Side-chain substitutions in a minibinder against UPF0250 protein NMC1112

The target, NMC1112 from Neisseria meningitidis: MTEQKNKTSLIEFPCTFPLKVMGAVHPEFEQAVLDTVRLHAPDTQAHHITTRPSSKGNYTGATVQVKVENQEQLDNIYRALTSHKLVKVVL

The starting binder, 94 residues long: MKKFMKKLLEKLIEYYKEQAKEEGLSDRVKELLNQFISILEQMKKASDDKAMKLSYEASMHLVEIIENVPKNPEKWWNDMWDIAEDVLVEFESQ

Computed backbone of the complex, before any changes:
Amino acid sequence: MTEQKNKTSLIEFPCTFPLKVMGAVHPEFEQAVLDTVRLHAPDTQAHHITTRPSSKGNYTGATVQVKVENQEQLDNIYRALTSHKLVKVVL
Amino acid sequence: MKKFMKKLLEKLIEYYKEQAKEEGLSDRVKELLNQFISILEQMKKASDDKAMKLSYEASMHLVEIIENVPKNPEKWWNDMWDIAEDVLVEFESQ
């Protein structure tokens, strides 16, 4: 608990990272998230994704448990998700 | 969308600072919360690329917090989702 503050670069790879994705209420949203993640992490499958409607119903939330080997892979997944038309924000 | 993210970060920081005052939090949870809040503060001032990388660290801190709270661990993610929805609705209703 020193003043070295949180060590913002302390993610140790490989790891399973919980990507939190909020996007459109759309029948293809979950599949779009899965397909997008698989561009860079092809071992990701449907059972790694859970979805829920947002509390007020305006959006859909998805949590993806993705196995990532390194920072570049995680960055690529994040960028691909944030660029998708059905995705509003990645938390 | 810089304005959306700045607003979201401001709301999240406000929310989690209040949660840090809650009774019954262990010293470890309080430390993780303070670190999480500090990361969010840094994200507000960072370039888009650095903010992205900081968001990964923030998420891992939140995972650790959830694993160490004595009750209602899903609240910590659910409240973040709710805040994000409110901010998105605001920006999309303009």

Binder helix 3 covers a largely hydrophobic patch around target Ile11, Phe17, Leu74 and Tyr78, edged by Asp75 and Arg79. Helix 4 crosses target Lys20, Met22 and Leu91 and meets the loop from Ser54 to Tyr59.

All structures, and all verdicts on binding, are computed rather than measured. Each variant alters the parent sequence, the best binder so far, and is compared with it.

Q: What follows from changing glutamine 35 to methionine, methionine 60 to lysine and tryptophan 81 to phenylalanine? Gln35 has no lasting target contact, Met60 rests on target Ile11 and Phe17, and Trp81 covers the strands around target Met22.

A: The variant is predicted to bind more weakly. Phe81 keeps most of the old contacts, but Lys60 leaves its hydrophobic partners for target Leu10, suggesting that charge suits that patch poorly.

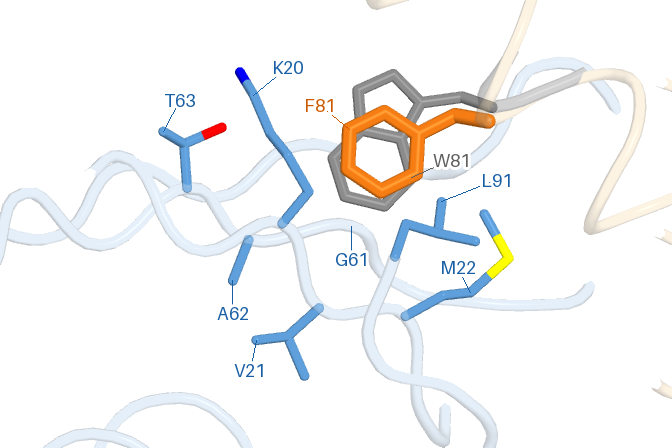
Tryptophan 81 (gray) to phenylalanine (orange), with target residues including Lys20, Met22 and Leu91 in blue. These views use one predicted model apiece and draw its polar contacts as dashes; some don't hold up in repeat predictions, and the text doesn't count them.

Q: What about aspartate 49 to glutamate, histidine 61 to tyrosine and tryptophan 81 to glutamate? Asp49 pairs with target Arg79, His61 has no regular partner, and Trp81 lies across the target strands.

A: Predicted binding is tighter, and this becomes the parent sequence. Tyr61 hydrogen-bonds to the backbone of target Thr8 and leans on Leu10, Glu81 forms a salt bridge with target Arg52, and Glu49 only grazes Arg79. Either new polar interaction could contribute.

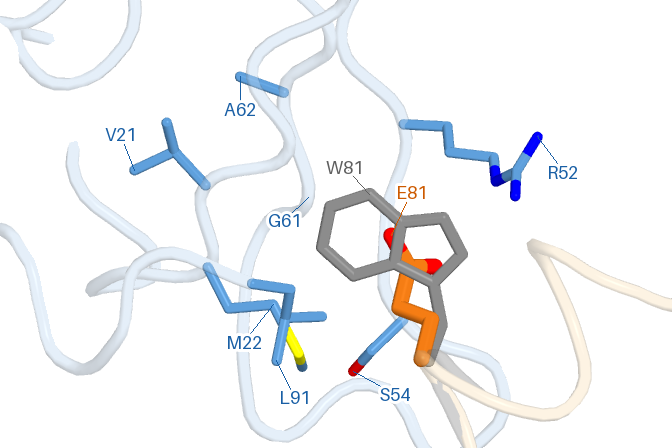
Tryptophan 81 to glutamate, near target Met22 and Arg52.

Q: How does the binder fare with lysine 53 to asparagine, tyrosine 61 to asparagine and glutamate 85 to leucine? Lys53 pairs with target Asp75, Tyr61 meets target Thr8 and Leu10, and Glu85 hydrogen-bonds along the target loop from Ser54 to Asn58.

A: It is far inferior by the score. The salt bridge and these hydrogen bonds disappear. Leu85 touches target Met22 and Ser54 but cannot accept hydrogen bonds as a carboxylate does, probably a major cost.

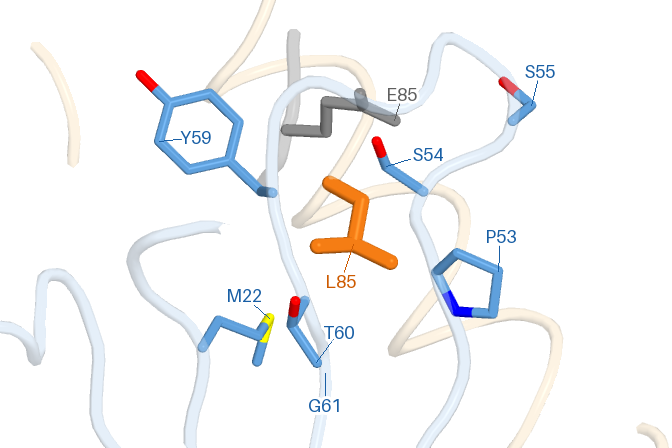
Glutamate 85 to leucine, near target Met22, Ser54 and Ser55.

Q: Next come leucine 8 to phenylalanine and glutamate 81 to valine. Leu8, in helix 1, skims target Val89 and Leu91, while Glu81 meets target Met22 and Arg52. What happens?

A: The pair is predicted to destabilize the complex greatly. Phe8 reaches target Met22 and Val89, Val81 cannot pair with Arg52, and the binder shifts, losing helix 3 contacts with target Asp75 and Tyr78. The bulkier Phe8 may force that shift.

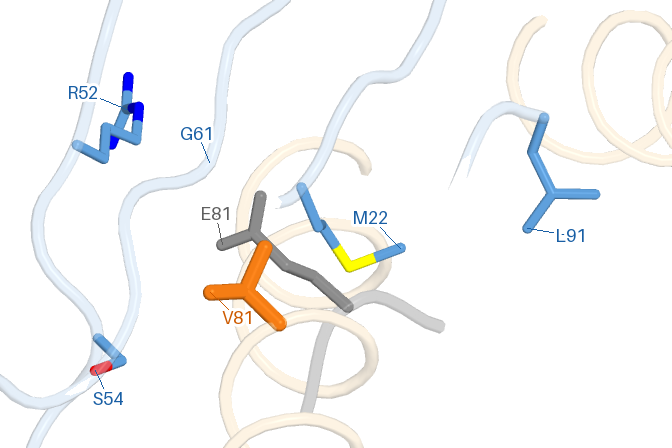
Glutamate 81 to valine, near target Met22, Arg52 and Ser54.

Q: What do phenylalanine 4 to leucine, serine 55 to methionine and glutamate 85 to isoleucine do? Binder Phe4 rests on target Val89, binder Ser55 brushes target Tyr78, and Glu85 holds the target loop.

A: Predicted binding is much weaker. Leu4 makes little contact, and Met55 reaches target Leu91. Ile85 touches target Met22, Lys56 and Thr60 without hydrogen bonds, again suggesting that the loop needs a polar partner.

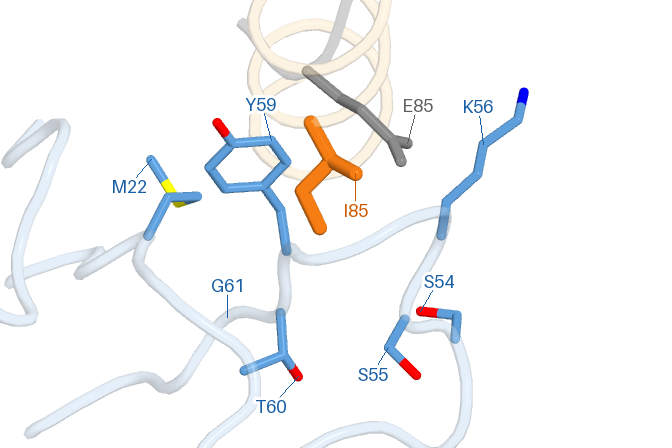
Glutamate 85 to isoleucine, near target Met22, Lys56 and Thr60.

Q: What about tyrosine 56 to phenylalanine with methionine 80 to glutamine? Tyr56 sits among target Phe17, Gln71, Leu74 and Tyr78 and hydrogen-bonds to Asp75. Met80 touches target Leu91.

A: The variant is slightly superior by the score, and both substitutions are kept. Phe56 retains most of the ring's packing, so the hydroxyl seems dispensable, while Gln80 scarcely reaches Leu91. The contacts do not explain the gain.

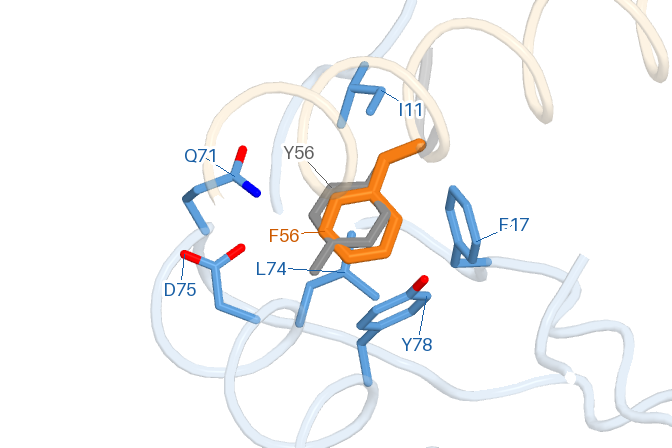
Tyrosine 56 to phenylalanine, among target Phe17, Leu74, Asp75 and Tyr78.

Q: What comes of isoleucine 37 to valine, serine 59 to threonine and asparagine 78 to aspartate? Ile37 is off the interface, Ser59 touches target Phe17, and Asn78 hydrogen-bonds to target Arg52.

A: Predicted binding is about the same, so the parent sequence stays. Thr59 adds contact with target Pro18 while Asp78 loses Arg52, effects that may cancel.

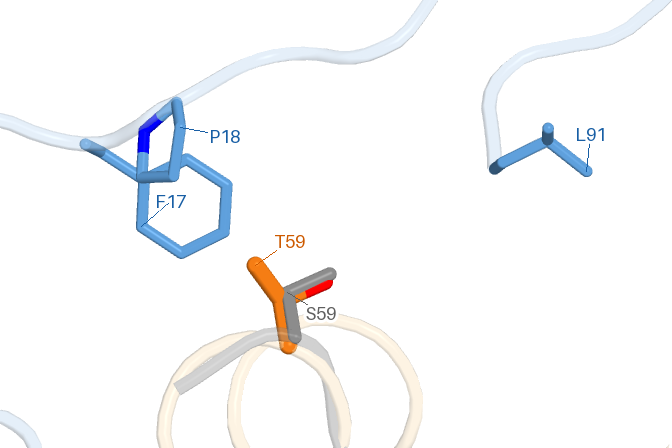
Serine 59 to threonine, beside target Phe17 and Pro18.

Q: And serine 59 to threonine with lysine 44 to leucine and glutamate 64 to alanine? Ser59 meets target Phe17, Lys44 is off the interface, and Glu64 grazes target Leu10.

A: This variant is predicted to bind slightly more tightly and becomes the parent sequence. Thr59 again adds target Pro18, while Leu44 and Ala64 gain no contacts. Threonine's extra methyl may improve packing, though its share is not isolated.

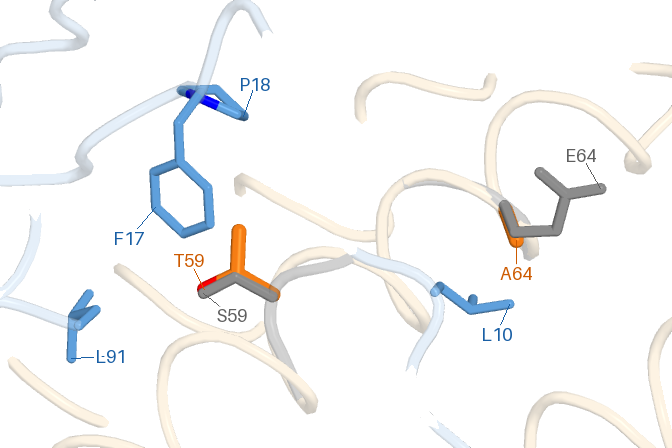
Serine 59 to threonine and glutamate 64 to alanine, with target Leu10, Phe17 and Pro18.

Q: What follows from threonine 59 to isoleucine, methionine 60 to lysine and glutamine 80 to leucine? Thr59 touches target Phe17 and Pro18, Met60 touches target Leu10, Ile11 and Phe17, and Gln80 now rests on target Leu91.

A: The set is predicted to destabilize the complex. Ile59 trades Pro18 for Leu91, while Lys60 and Leu80 keep the same neighbours. Placing lysine's charge among hydrophobic groups is a plausible cost.

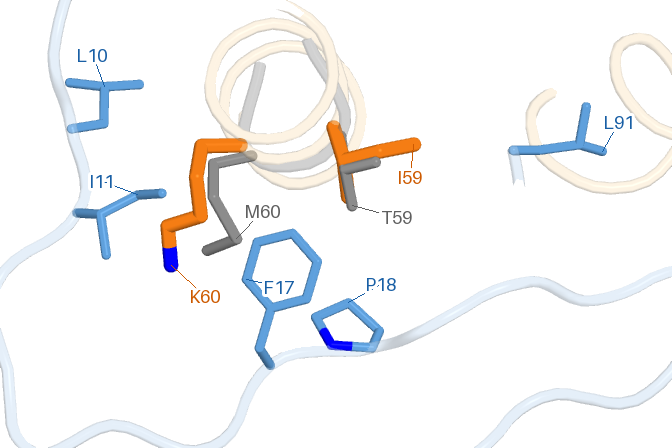
Methionine 60 to lysine and threonine 59 to isoleucine, with target Ile11, Phe17 and Leu91.

Q: How do glutamate 57 to valine and glutamine 80 to isoleucine fare? Glu57 touches target Ile11 and hydrogen-bonds to target Ser9 and the Leu10 backbone. Gln80 meets target Leu91.

A: The score is essentially level, and neither is kept. Val57 rests on Leu10 and Ile80 on Leu91. The lost hydrogen bonds may be worth little, perhaps because water competes for them.

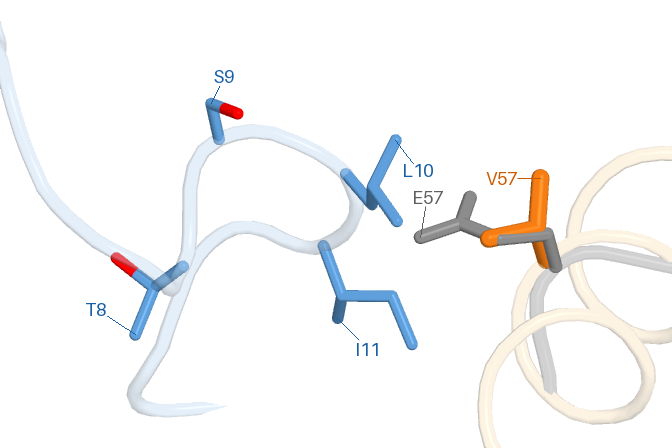
Glutamate 57 to valine, beside target Ser9, Leu10 and Ile11.

Q: What about alanine 46 to glycine, methionine 52 to arginine and methionine 60 to lysine? Ala46 is in a loop off the interface, Met52 lies against target Asp75, Tyr78 and Arg79, and Met60 against target Leu10, Ile11 and Phe17.

A: The variant is predicted to bind far more weakly. Arg52 pairs with Asp75 but sits near the positive Arg79, and binder Glu49 and Lys53 lose their salt bridges. Lys60 loses Phe17. Both methionine sites probably prefer uncharged side chains.

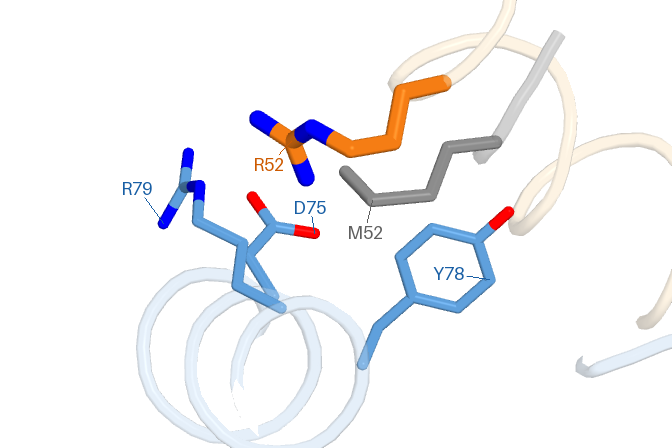
Methionine 52 to arginine, against target Asp75, Tyr78 and Arg79.

Q: What happens with glutamine 35 to alanine, glutamate 57 to phenylalanine and aspartate 82 to asparagine? Gln35 brushes target Thr8, Glu57 hydrogen-bonds to target Ser9 and Leu10, and Asp82 to target Ser55.

A: The result is inferior by the score. Phe57 lies on target Leu10 and Ile11, Ala35 makes little contact, and Asn82 loses its hydrogen bond. Since valine is tolerated at 57, the ring's bulk or the change at 82 may be responsible.

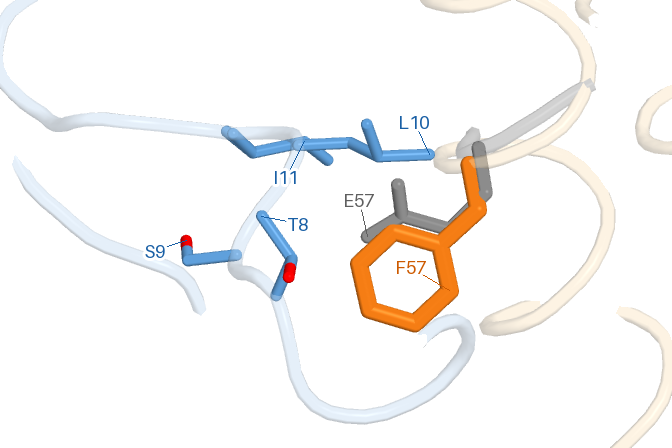
Glutamate 57 to phenylalanine, beside target Ser9, Leu10 and Ile11.

Q: What do leucine 33 to isoleucine and glutamate 81 to phenylalanine do? Leu33 has no target partner, while Glu81 touches target Met22 and pairs with Arg52.

A: Predicted binding hardly moves, and the parent sequence stands. Phe81 spreads over target Lys20, Met22, Arg52 and Gly61, so aromatic packing may make up for the salt bridge.

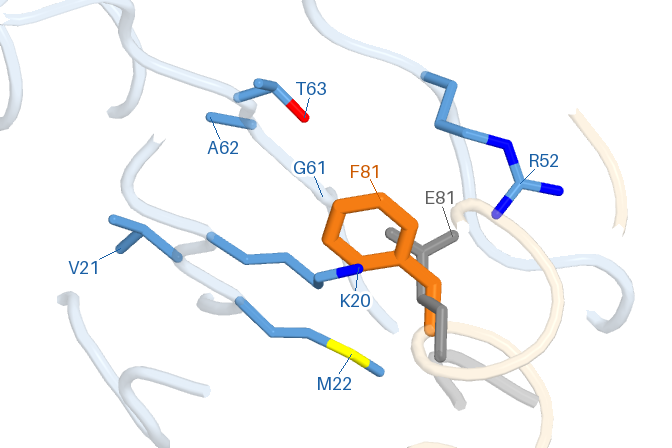
Glutamate 81 to phenylalanine, over target Lys20, Met22 and Arg52.

Q: What comes of lysine 53 to asparagine, phenylalanine 56 to leucine and glutamate 57 to valine? Lys53 pairs with target Asp75, Phe56 spans target Phe17 and the helix bearing Tyr78, and Glu57 lies along target Ser9 to Ile11.

A: They are predicted to destabilize the complex. Leu56 no longer reaches Phe17, Asn53 loses the salt bridge, and Val57 only skims target Thr8. Given the earlier tolerance of Val57, the other two substitutions are likelier causes.

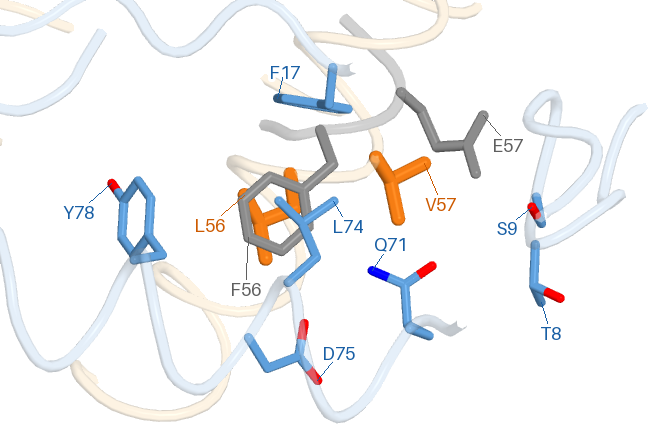
Phenylalanine 56 to leucine and glutamate 57 to valine, with target Ser9, Phe17 and Tyr78.

Q: How does the binder fare with tyrosine 61 to serine, glutamine 80 to methionine and glutamate 81 to aspartate? Tyr61 meets target Thr8 and Leu10, Gln80 target Leu91, and Glu81 target Met22 and Arg52.

A: It is about equal by the score, and nothing is carried forward. Ser61 makes little contact, but Met80 adds target Lys20, and Asp81 pairs with both Lys20 and Arg52. These gains may offset losing the tyrosine.

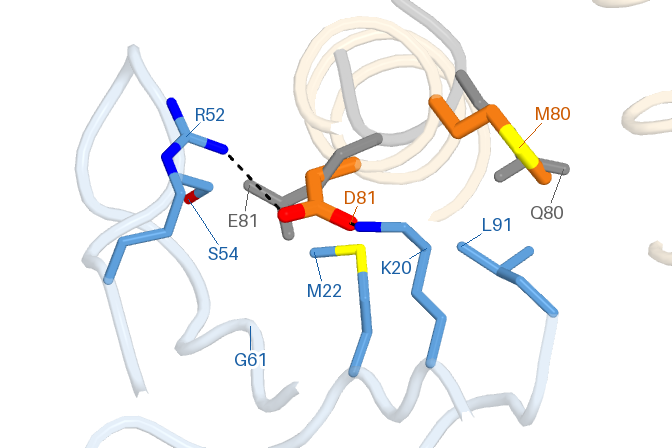
Glutamate 81 to aspartate and glutamine 80 to methionine, with target Lys20, Arg52 and Leu91.

The best design overall: MKKFMKKLLEKLIEYYKEQAKEEGLSDRVKELLNQFISILEQMLKASDEKAMKLSFEATMYLVAIIENVPKNPEKWWNDQEDIAEDVLVEFESQ

It carries Leu44, Glu49, Phe56, Thr59, Tyr61, Ala64, Gln80 and Glu81. It is far superior to the start by the score, and its interface is modelled with confidence.

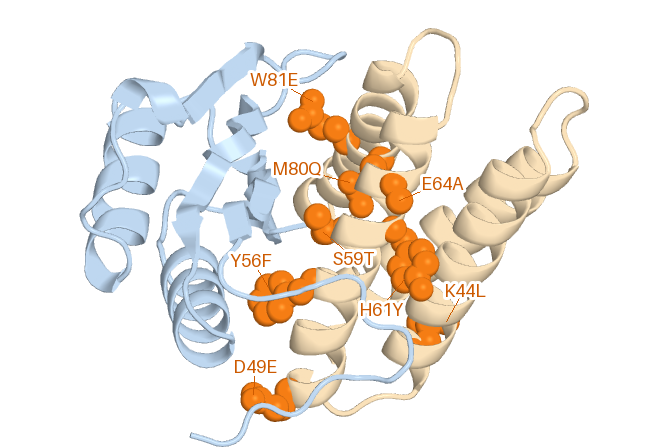
The final complex, with the target pale blue, the binder pale orange and substituted side chains as orange spheres.

On binder helix 3, the predictions favor an aromatic ring at 56 between target Phe17 and Tyr78, methionines at 52 and 60, and probably threonine at 59 and a lysine at 53 facing target Asp75. On helix 4, they favor glutamate at 85 to hydrogen-bond with the target's Ser54 to Asn58 loop, possibly helped by Asp82. Position 81 accepts either an acid facing target Arg52 or an aromatic ring over target Met22, and binder positions 57, 61 and 80 allow some variety.

The predictions argue most consistently against a hydrophobic residue at 85 and lysine at 60. Arginine at 52, leucine at 56, and phenylalanine at 8 with valine at 81 also look best avoided, though each appears only alongside other substitutions.